# Fitting a minibinder to a bacterial regulatory protein

This site on a bacterial regulatory protein mixes oily and charged side chains across strands, loops and helices. A binder has to cover nonpolar surface while giving any polar group it buries a partner to replace water.

Target sequence: MSDERTGGLSPLLNVGFYNFVLTDKVVALVRSDSAPIKRLIQQLRREGTRLIDATQGRRTRCVVFLSSGQVVLSALTQETLAKRLLRASAVLETAEEELETLASEEGDGV

Starting minibinder, 76 residues: QDFFDEIYNILSNVKQFDSPEGAKFFLKNLLKNIKKEYKKLKKKSSKKEVKILKKKYKRFKIIIELGLEQVEEEEQ

Backbone model:
């Protein structure tokens, strides 16, 4: 049984140009190069309430869907964002395994 | 809610910054504040409570440090 839930914090994901979301809020990463996705982006721009533009005017390469219903436009590729998610999760898992080992040997070593 | 819950709530919203300096300042300030709070709570807590607290502190620290690394990657 894992007890790694600590207030619900998941790794941070930089979705481009210093825009951050928690990874557990990400529902989907979708490439932005299809006509349906481009039409969705235009609809979101007309609504004006759900869209977060993280591109700083560069070409959108990935659309990030959040559990809040907000949608983030990123100039980073889907591959780059996925790699960041995987790396953050791996580093956290390794660090938590080390903490579990230290805790069983000695209790508290801060 | 405790201090770490407040940090979680802050981070649960999309965080947007105008510059790498602003993002780094925000994240470094979070690191400073969680360290201060950890030290304060440690003094008030039993050994058993400190073990749980240390695990929470370390998780937040690692996550924020990885966020800083991601900012530095984009400064290129």
């Amino acid at each position: 049984m894992s007890d790694e839930r600590t207030g619900g914090l998941s790794p941070l994901l930089n979705v481009g140009f210093y825009n951050f979301v928690l990874t557990d809020k990400v529902v989907a990463l979708v490439r932005s190069d299809s006509a349906p996705i481009k039409r969705l982006i235009q609809q979101l721009r007309r609504e004006g309430t759900r869209l977060i533009d993280a591109t700083q005017g560069r070409r959108t390469r990935c659309v990030v869907f959040l559990s809040s219903g907000q949608v983030v436009l990123s100039a980073l590729t889907q591959e780059t964002l996925a790699k960041r998610l995987l790396r953050a999760s791996a580093v956290l898992e390794t660090a938590e395994e080390e903490l579990e080992t230290l805790a069983s040997e000695e209790g508290d070593g801060v | 809610q405790d201090f770490f819950d407040e940090i979680y709530n802050i981070l649960s919203n999309v965080k947007q910054f105008d510059s790498p300096e602003g993002a780094k300042f925000f994240l470094k300030n979070l690191l400073k504040n969680i360290k201060k709070e950890y030290k304060k709570l440690k003094k008030k807590s039993s050994k058993k409570e400190v073990k749980i607290l240390k695990k929470k502190y370390k998780r937040f620290k690692i996550i924020i440090e990885l966020g800083l690394e991601q900012v530095e990657e984009e400064e290129q």

All structures and changes in binding described here are computed, not measured. Each step mutates the template, meaning the best binder so far.

## 1. Positions 16 and 74

Asparagine in place of Gln16, with tyrosine in place of Glu74, is expected to hurt greatly. In the binder's third helix, Glu74 forms a salt bridge with target Arg84 and hydrogen bonds to target Asn14 and the backbone of target Phe17. Tyrosine trades these for packing against target Phe17 and Tyr18. On the binder's strand, the shorter Asn16 still touches target Asn19 but loses the hydrogen bond to it and the contact with target Ile52. Either mutation could be responsible, and neither is kept.

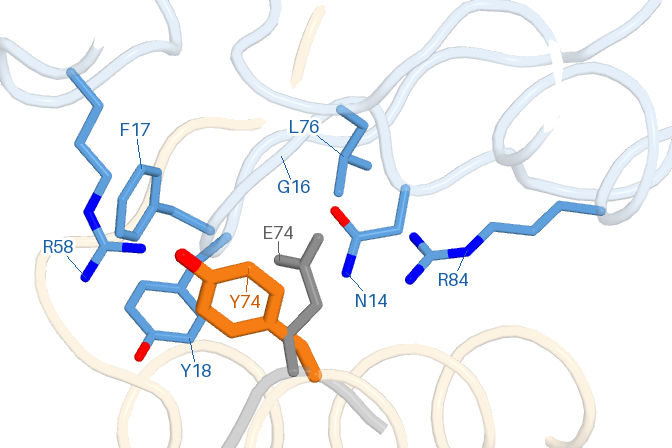
Tyrosine (orange) in place of Glu74 (gray), with target residues including Asn14, Phe17, Tyr18 and Arg84 in blue. Only one of the repeated predictions is pictured each time, with dashes for its possible hydrogen bonds; the description keeps to bonds found in a majority of the models.

## 2. Positions 15 and 67

Leucine in place of Lys15 and alanine in place of Gly67 are together expected to help. Leu15 preserves the strand's backbone hydrogen bond with target Phe20 and adds packing against that residue. In the third helix, alanine's methyl group rests on target Leu12 and Phe20, which glycine only grazed. Better cover of this oily patch probably outweighs the loss of contacts elsewhere, with target Ala103 and Arg87. Both mutations enter the template.

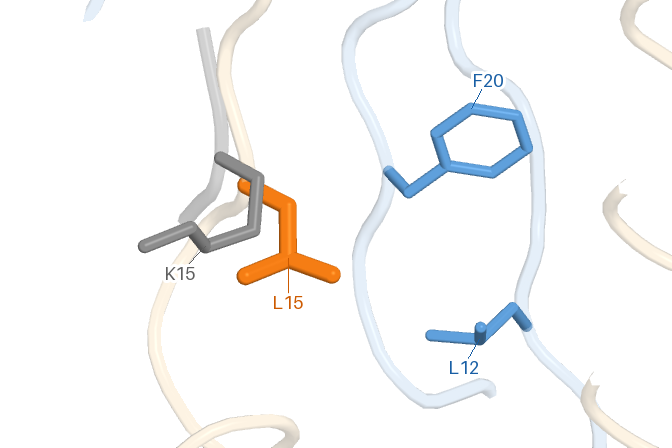
Leucine in place of Lys15, beside target Leu12 and Phe20.

## 3. Positions 15 and 48

With glutamine in place of Leu15 and proline in place of Lys48, the step is expected to hurt. Polar Gln15 retains the backbone bond to target Phe20 but gives up the packing. Position 48 has no lasting target contact either way, although proline could disturb the third helix. The two effects cannot be separated, and the template stands.

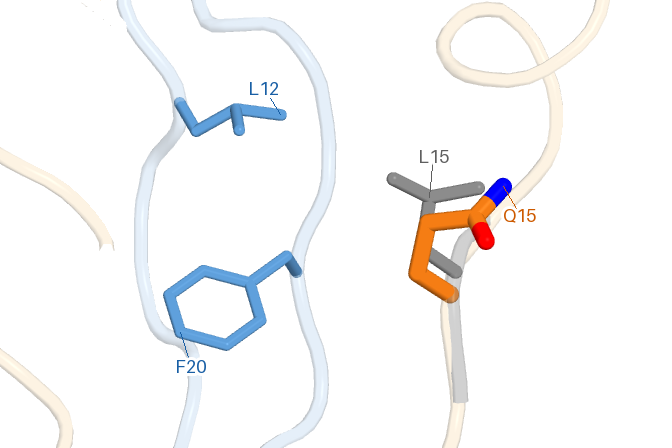
Glutamine in place of Leu15, near target Leu12 and Phe20.

## 4. Position 59

Threonine in place of Arg59 is expected to hurt badly. From the third helix, arginine donates hydrogen bonds to the target backbone at Gly7 and Leu9 and pairs with target Glu96, tying a loop to a helix. Short, uncharged threonine only packs against target Leu9, which binder Leu11 now stops touching. Losing the polar network is the likely cost, so Arg59 stays.

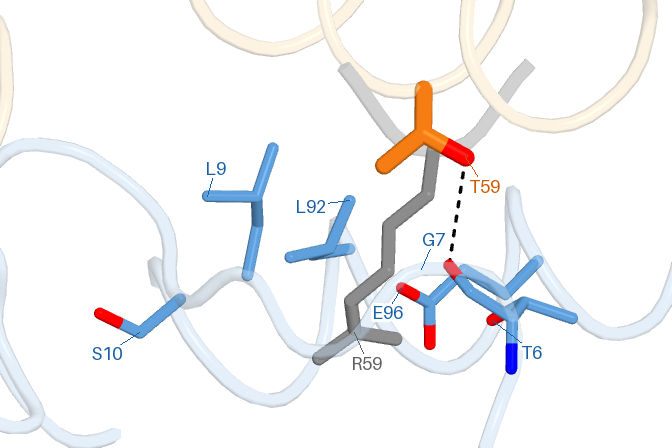
Threonine in place of Arg59, with target Gly7, Leu9 and Glu96.

## 5. Position 11

Putting alanine in place of Leu11 is expected to hurt. This first-helix leucine lies against target Leu9, whereas alanine touches target Leu22 instead. A lone methyl group presumably buries too little surface to repay the exchange, and the template keeps leucine.

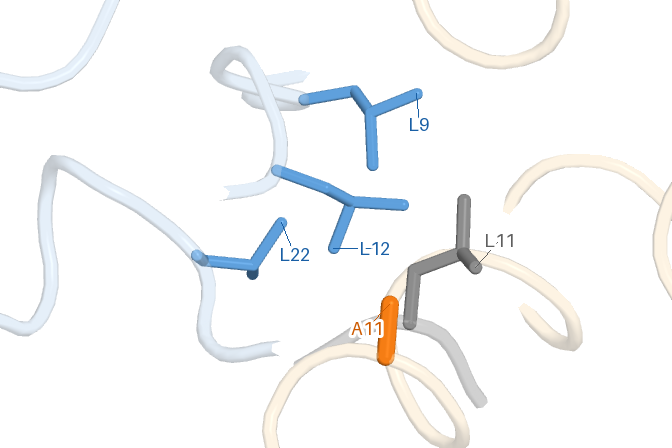
Alanine in place of Leu11, among target Leu9, Leu12 and Leu22.

## 6. Position 63

Valine in place of Ile63 is expected to help. One carbon smaller, it holds the third helix's contacts with target Leu9, Pro11, Leu12 and Leu92, dropping only Ser10 in this model. Binder Arg59 also gains packing against target Leu9. The smaller branched side chain may let its surroundings settle more comfortably. Val63 is carried forward.

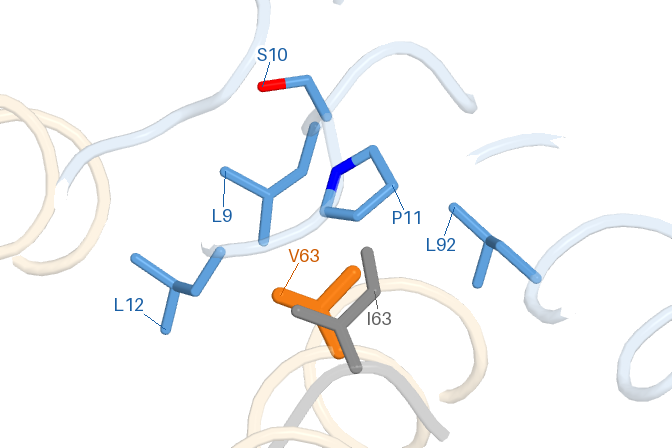
Valine in place of Ile63, with target Leu9, Ser10, Pro11, Leu12 and Leu92.

## 7. Positions 55 and 75

Arginine in place of Lys55, plus tryptophan in place of Glu75, is expected to make little difference. Both original third-helix residues merely brush the target. Arginine gains a salt bridge to target Glu100 and tryptophan leans on target Tyr18, but binder Val71 loses its own packing on that tyrosine, as does binder Gln16 on target Asn19. Gains and losses may cancel, and the template is unchanged.

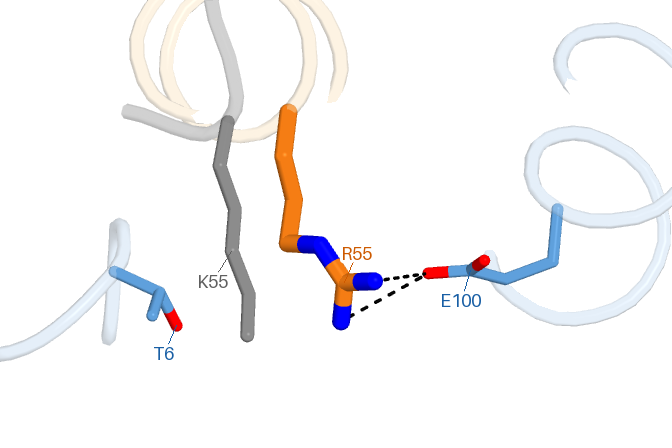
Arginine in place of Lys55, with target Thr6 and Glu100.

## 8. Position 52

Lysine in place of Ile52 is expected neither to help nor to hurt. Neither side chain at this third-helix position consistently reaches the target, which probably explains why a new charge matters so little. Isoleucine remains.

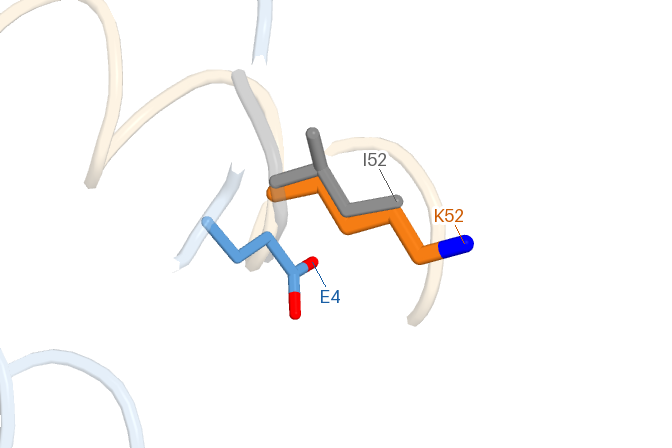
Lysine in place of Ile52, with target Glu4 and the old binder overlaid on the new pose.

## 9. Positions 17 and 62

Combining tyrosine in place of Phe17 with glutamine in place of Ile62 is expected to hurt severely. On the binder's strand, tyrosine keeps both the backbone bond and the packing with target Tyr18. The visible loss is in the third helix, where Ile62 sits against target Leu92, Ala95, Glu96 and Leu99, while glutamine scarcely reaches the first two. This suggests that the largely nonpolar helix face needs an oily partner, though a penalty from tyrosine's hydroxyl cannot be excluded. Both mutations are dropped.

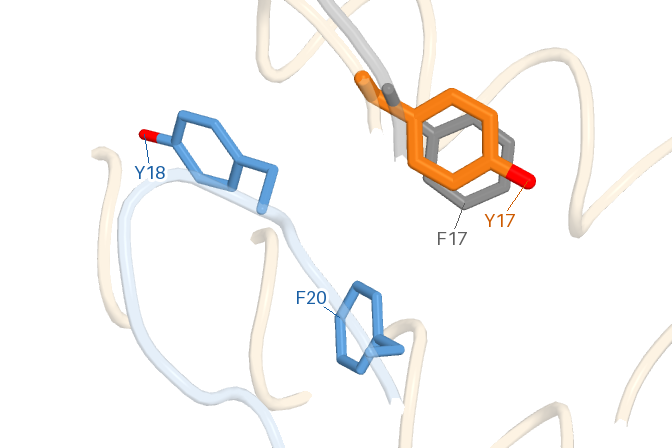
Tyrosine in place of binder Phe17, beside target Tyr18 and Phe20.

## 10. Position 60

Tyrosine in place of Phe60 leaves expected binding about the same. Either ring packs from the third helix onto target Leu9, and the added hydroxyl finds no target partner. The template retains phenylalanine.

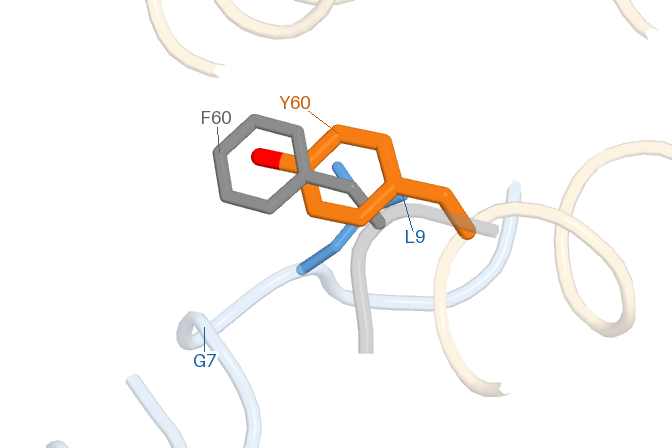
Tyrosine in place of Phe60, near target Gly7 and Leu9.

## 11. Positions 27 and 58

Phenylalanine in place of Leu27, paired with leucine in place of Lys58, is expected to help. In the template, Leu27 of the second helix makes no stable target contact, but the larger ring reaches target Leu12 and Phe20. In the third helix, Lys58 only skims target Ala103, whereas leucine meets target Leu99 and Leu102. Binder Lys54 also gains packing on target Leu102 and Ala103 and a hydrogen bond to the former's backbone. Both mutations plausibly bury more nonpolar surface, and they join the template with their separate shares unknown.

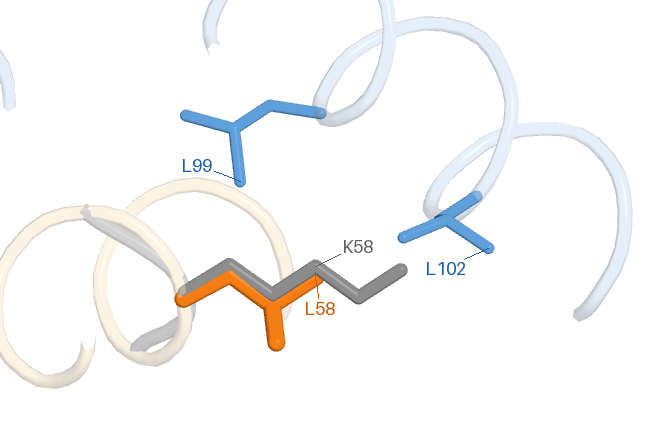
Leucine in place of Lys58, with target Leu99 and Leu102 and the old binder overlaid on the new pose.

## 12. Position 15

Tyrosine in place of Leu15 is expected to hurt. The strand's backbone bond to target Phe20 survives, but the packing disappears. Lysine and glutamine also lacked that contact, so leucine's shape and nonpolar character seem to matter more than bulk. Leu15 is retained.

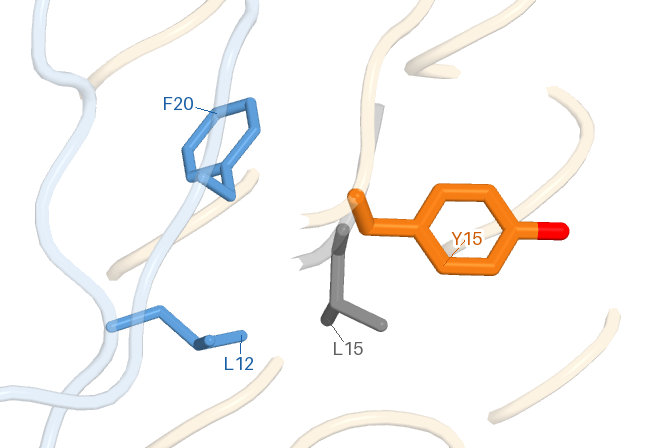
Tyrosine in place of Leu15, with target Leu12 and Phe20.

## 13. Positions 51 and 55

From methionine in place of Lys51 and arginine in place of Lys55, no clear change is expected. Both third-helix lysines now pair with target Glu100 and touch target Ala103. Arginine reproduces those contacts, while methionine largely lets go. Binder Lys54 loses its contacts too, and binder Ile62 picks up target Ala95. This region appears forgiving, but the template keeps its lysines.

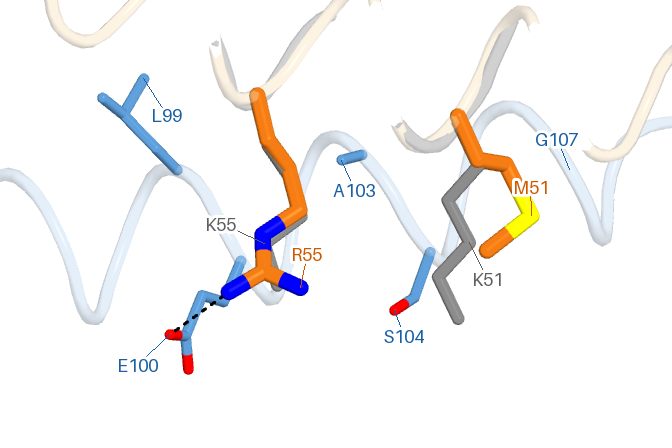
Methionine in place of Lys51 and arginine in place of Lys55, near target Glu100, Ala103 and Gly107.

## 14. Position 4

Leucine in place of Phe4 is expected to be roughly neutral. From the first helix it packs against target Thr6, which phenylalanine hardly reached, and binder Lys35 and Lys54 gain contacts near the target's C-terminus. The contacts do not explain why no benefit follows. The mutation is not adopted.

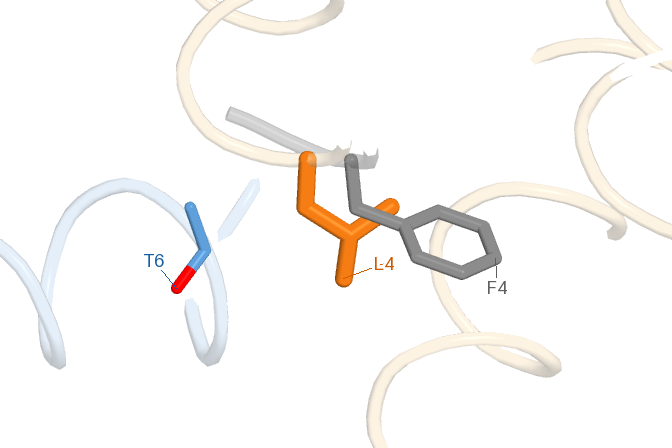
Leucine in place of Phe4, beside target Thr6.

## 15. Position 67

Introducing glutamine in place of Ala67 is expected to hurt. Alanine touches target Leu12 and Phe20, but glutamine keeps only the leucine. Binder Val63 loses contact with that leucine, and binder Lys54 loses its packing as well. With glycine apparently too small and glutamine too long or polar, this spot seems suited to a methyl group. Ala67 stays.

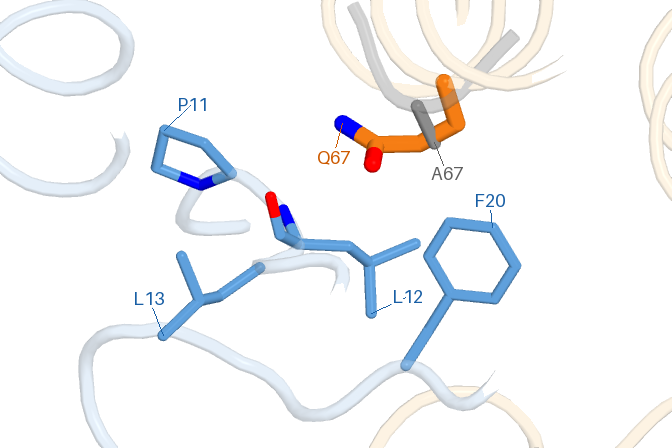
Glutamine in place of Ala67, with target Pro11, Leu12, Leu13 and Phe20.

## 16. Position 51

Arginine in place of Lys51 is expected to have little effect. It keeps the contact with target Ala103 and adds target Ser104, but the salt bridge to target Glu100 goes, as does one between binder Glu73 and target Arg87. These charge pairs may be worth little in competition with water. The template stays as it is.

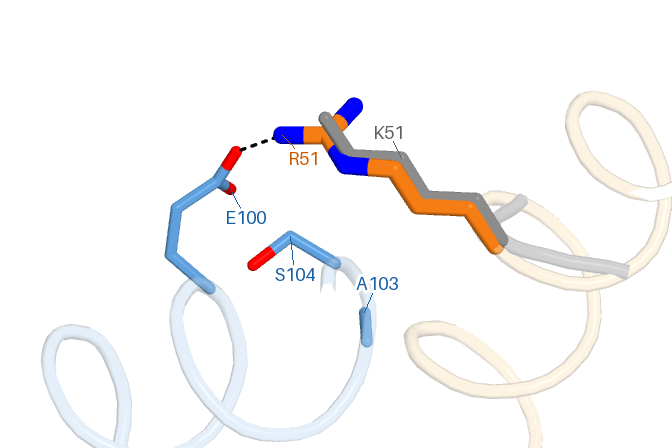
Arginine in place of Lys51, near target Glu100, Ala103 and Ser104.

## The resulting design

The best design is the template from step 11, with Leu15, Phe27, Leu58, Val63 and Ala67 as its mutations. It is predicted to bind far better than the starting design, and its interface is modelled with confidence.

Final sequence: QDFFDEIYNILSNVLQFDSPEGAKFFFKNLLKNIKKEYKKLKKKSSKKEVKILKKKYLRFKIVIELALEQVEEEEQ

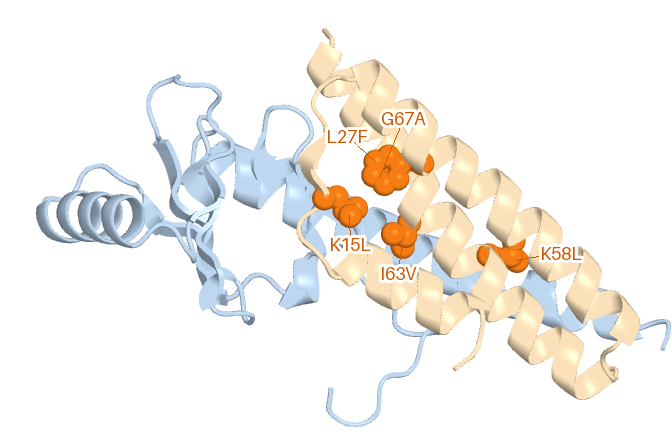
The final complex, with the target pale blue, the binder pale orange and side chains that differ from the start as orange spheres.

## What this target wants

The predictions favor well-fitted nonpolar cover of target Leu9, Leu12 and Phe20: leucine at binder positions 11 and 15, phenylalanine at 27, an aromatic ring at 60, valine at 63 and alanine at 67. Binder Leu58 and Ile62 extend this cover to the target helix around Leu99. Support for positions 27, 58 and 62 comes only from paired mutations.

The favored designs also keep their polar anchors. Binder residues 15 and 17 pair backbone to backbone with target Phe20 and Tyr18, while binder Arg59 joins target backbone hydrogen bonds to a salt bridge. Binder Gln16 and Glu74, changed only together, are likewise best preserved.

The predictions argue against shrinking binder Leu11 or Arg59, and against polar or oversized side chains at the nonpolar contacts of positions 15, 67 and probably 62. The mutations tried at binder positions 4, 51, 52, 55 and 75 offer little, even when they add a contact.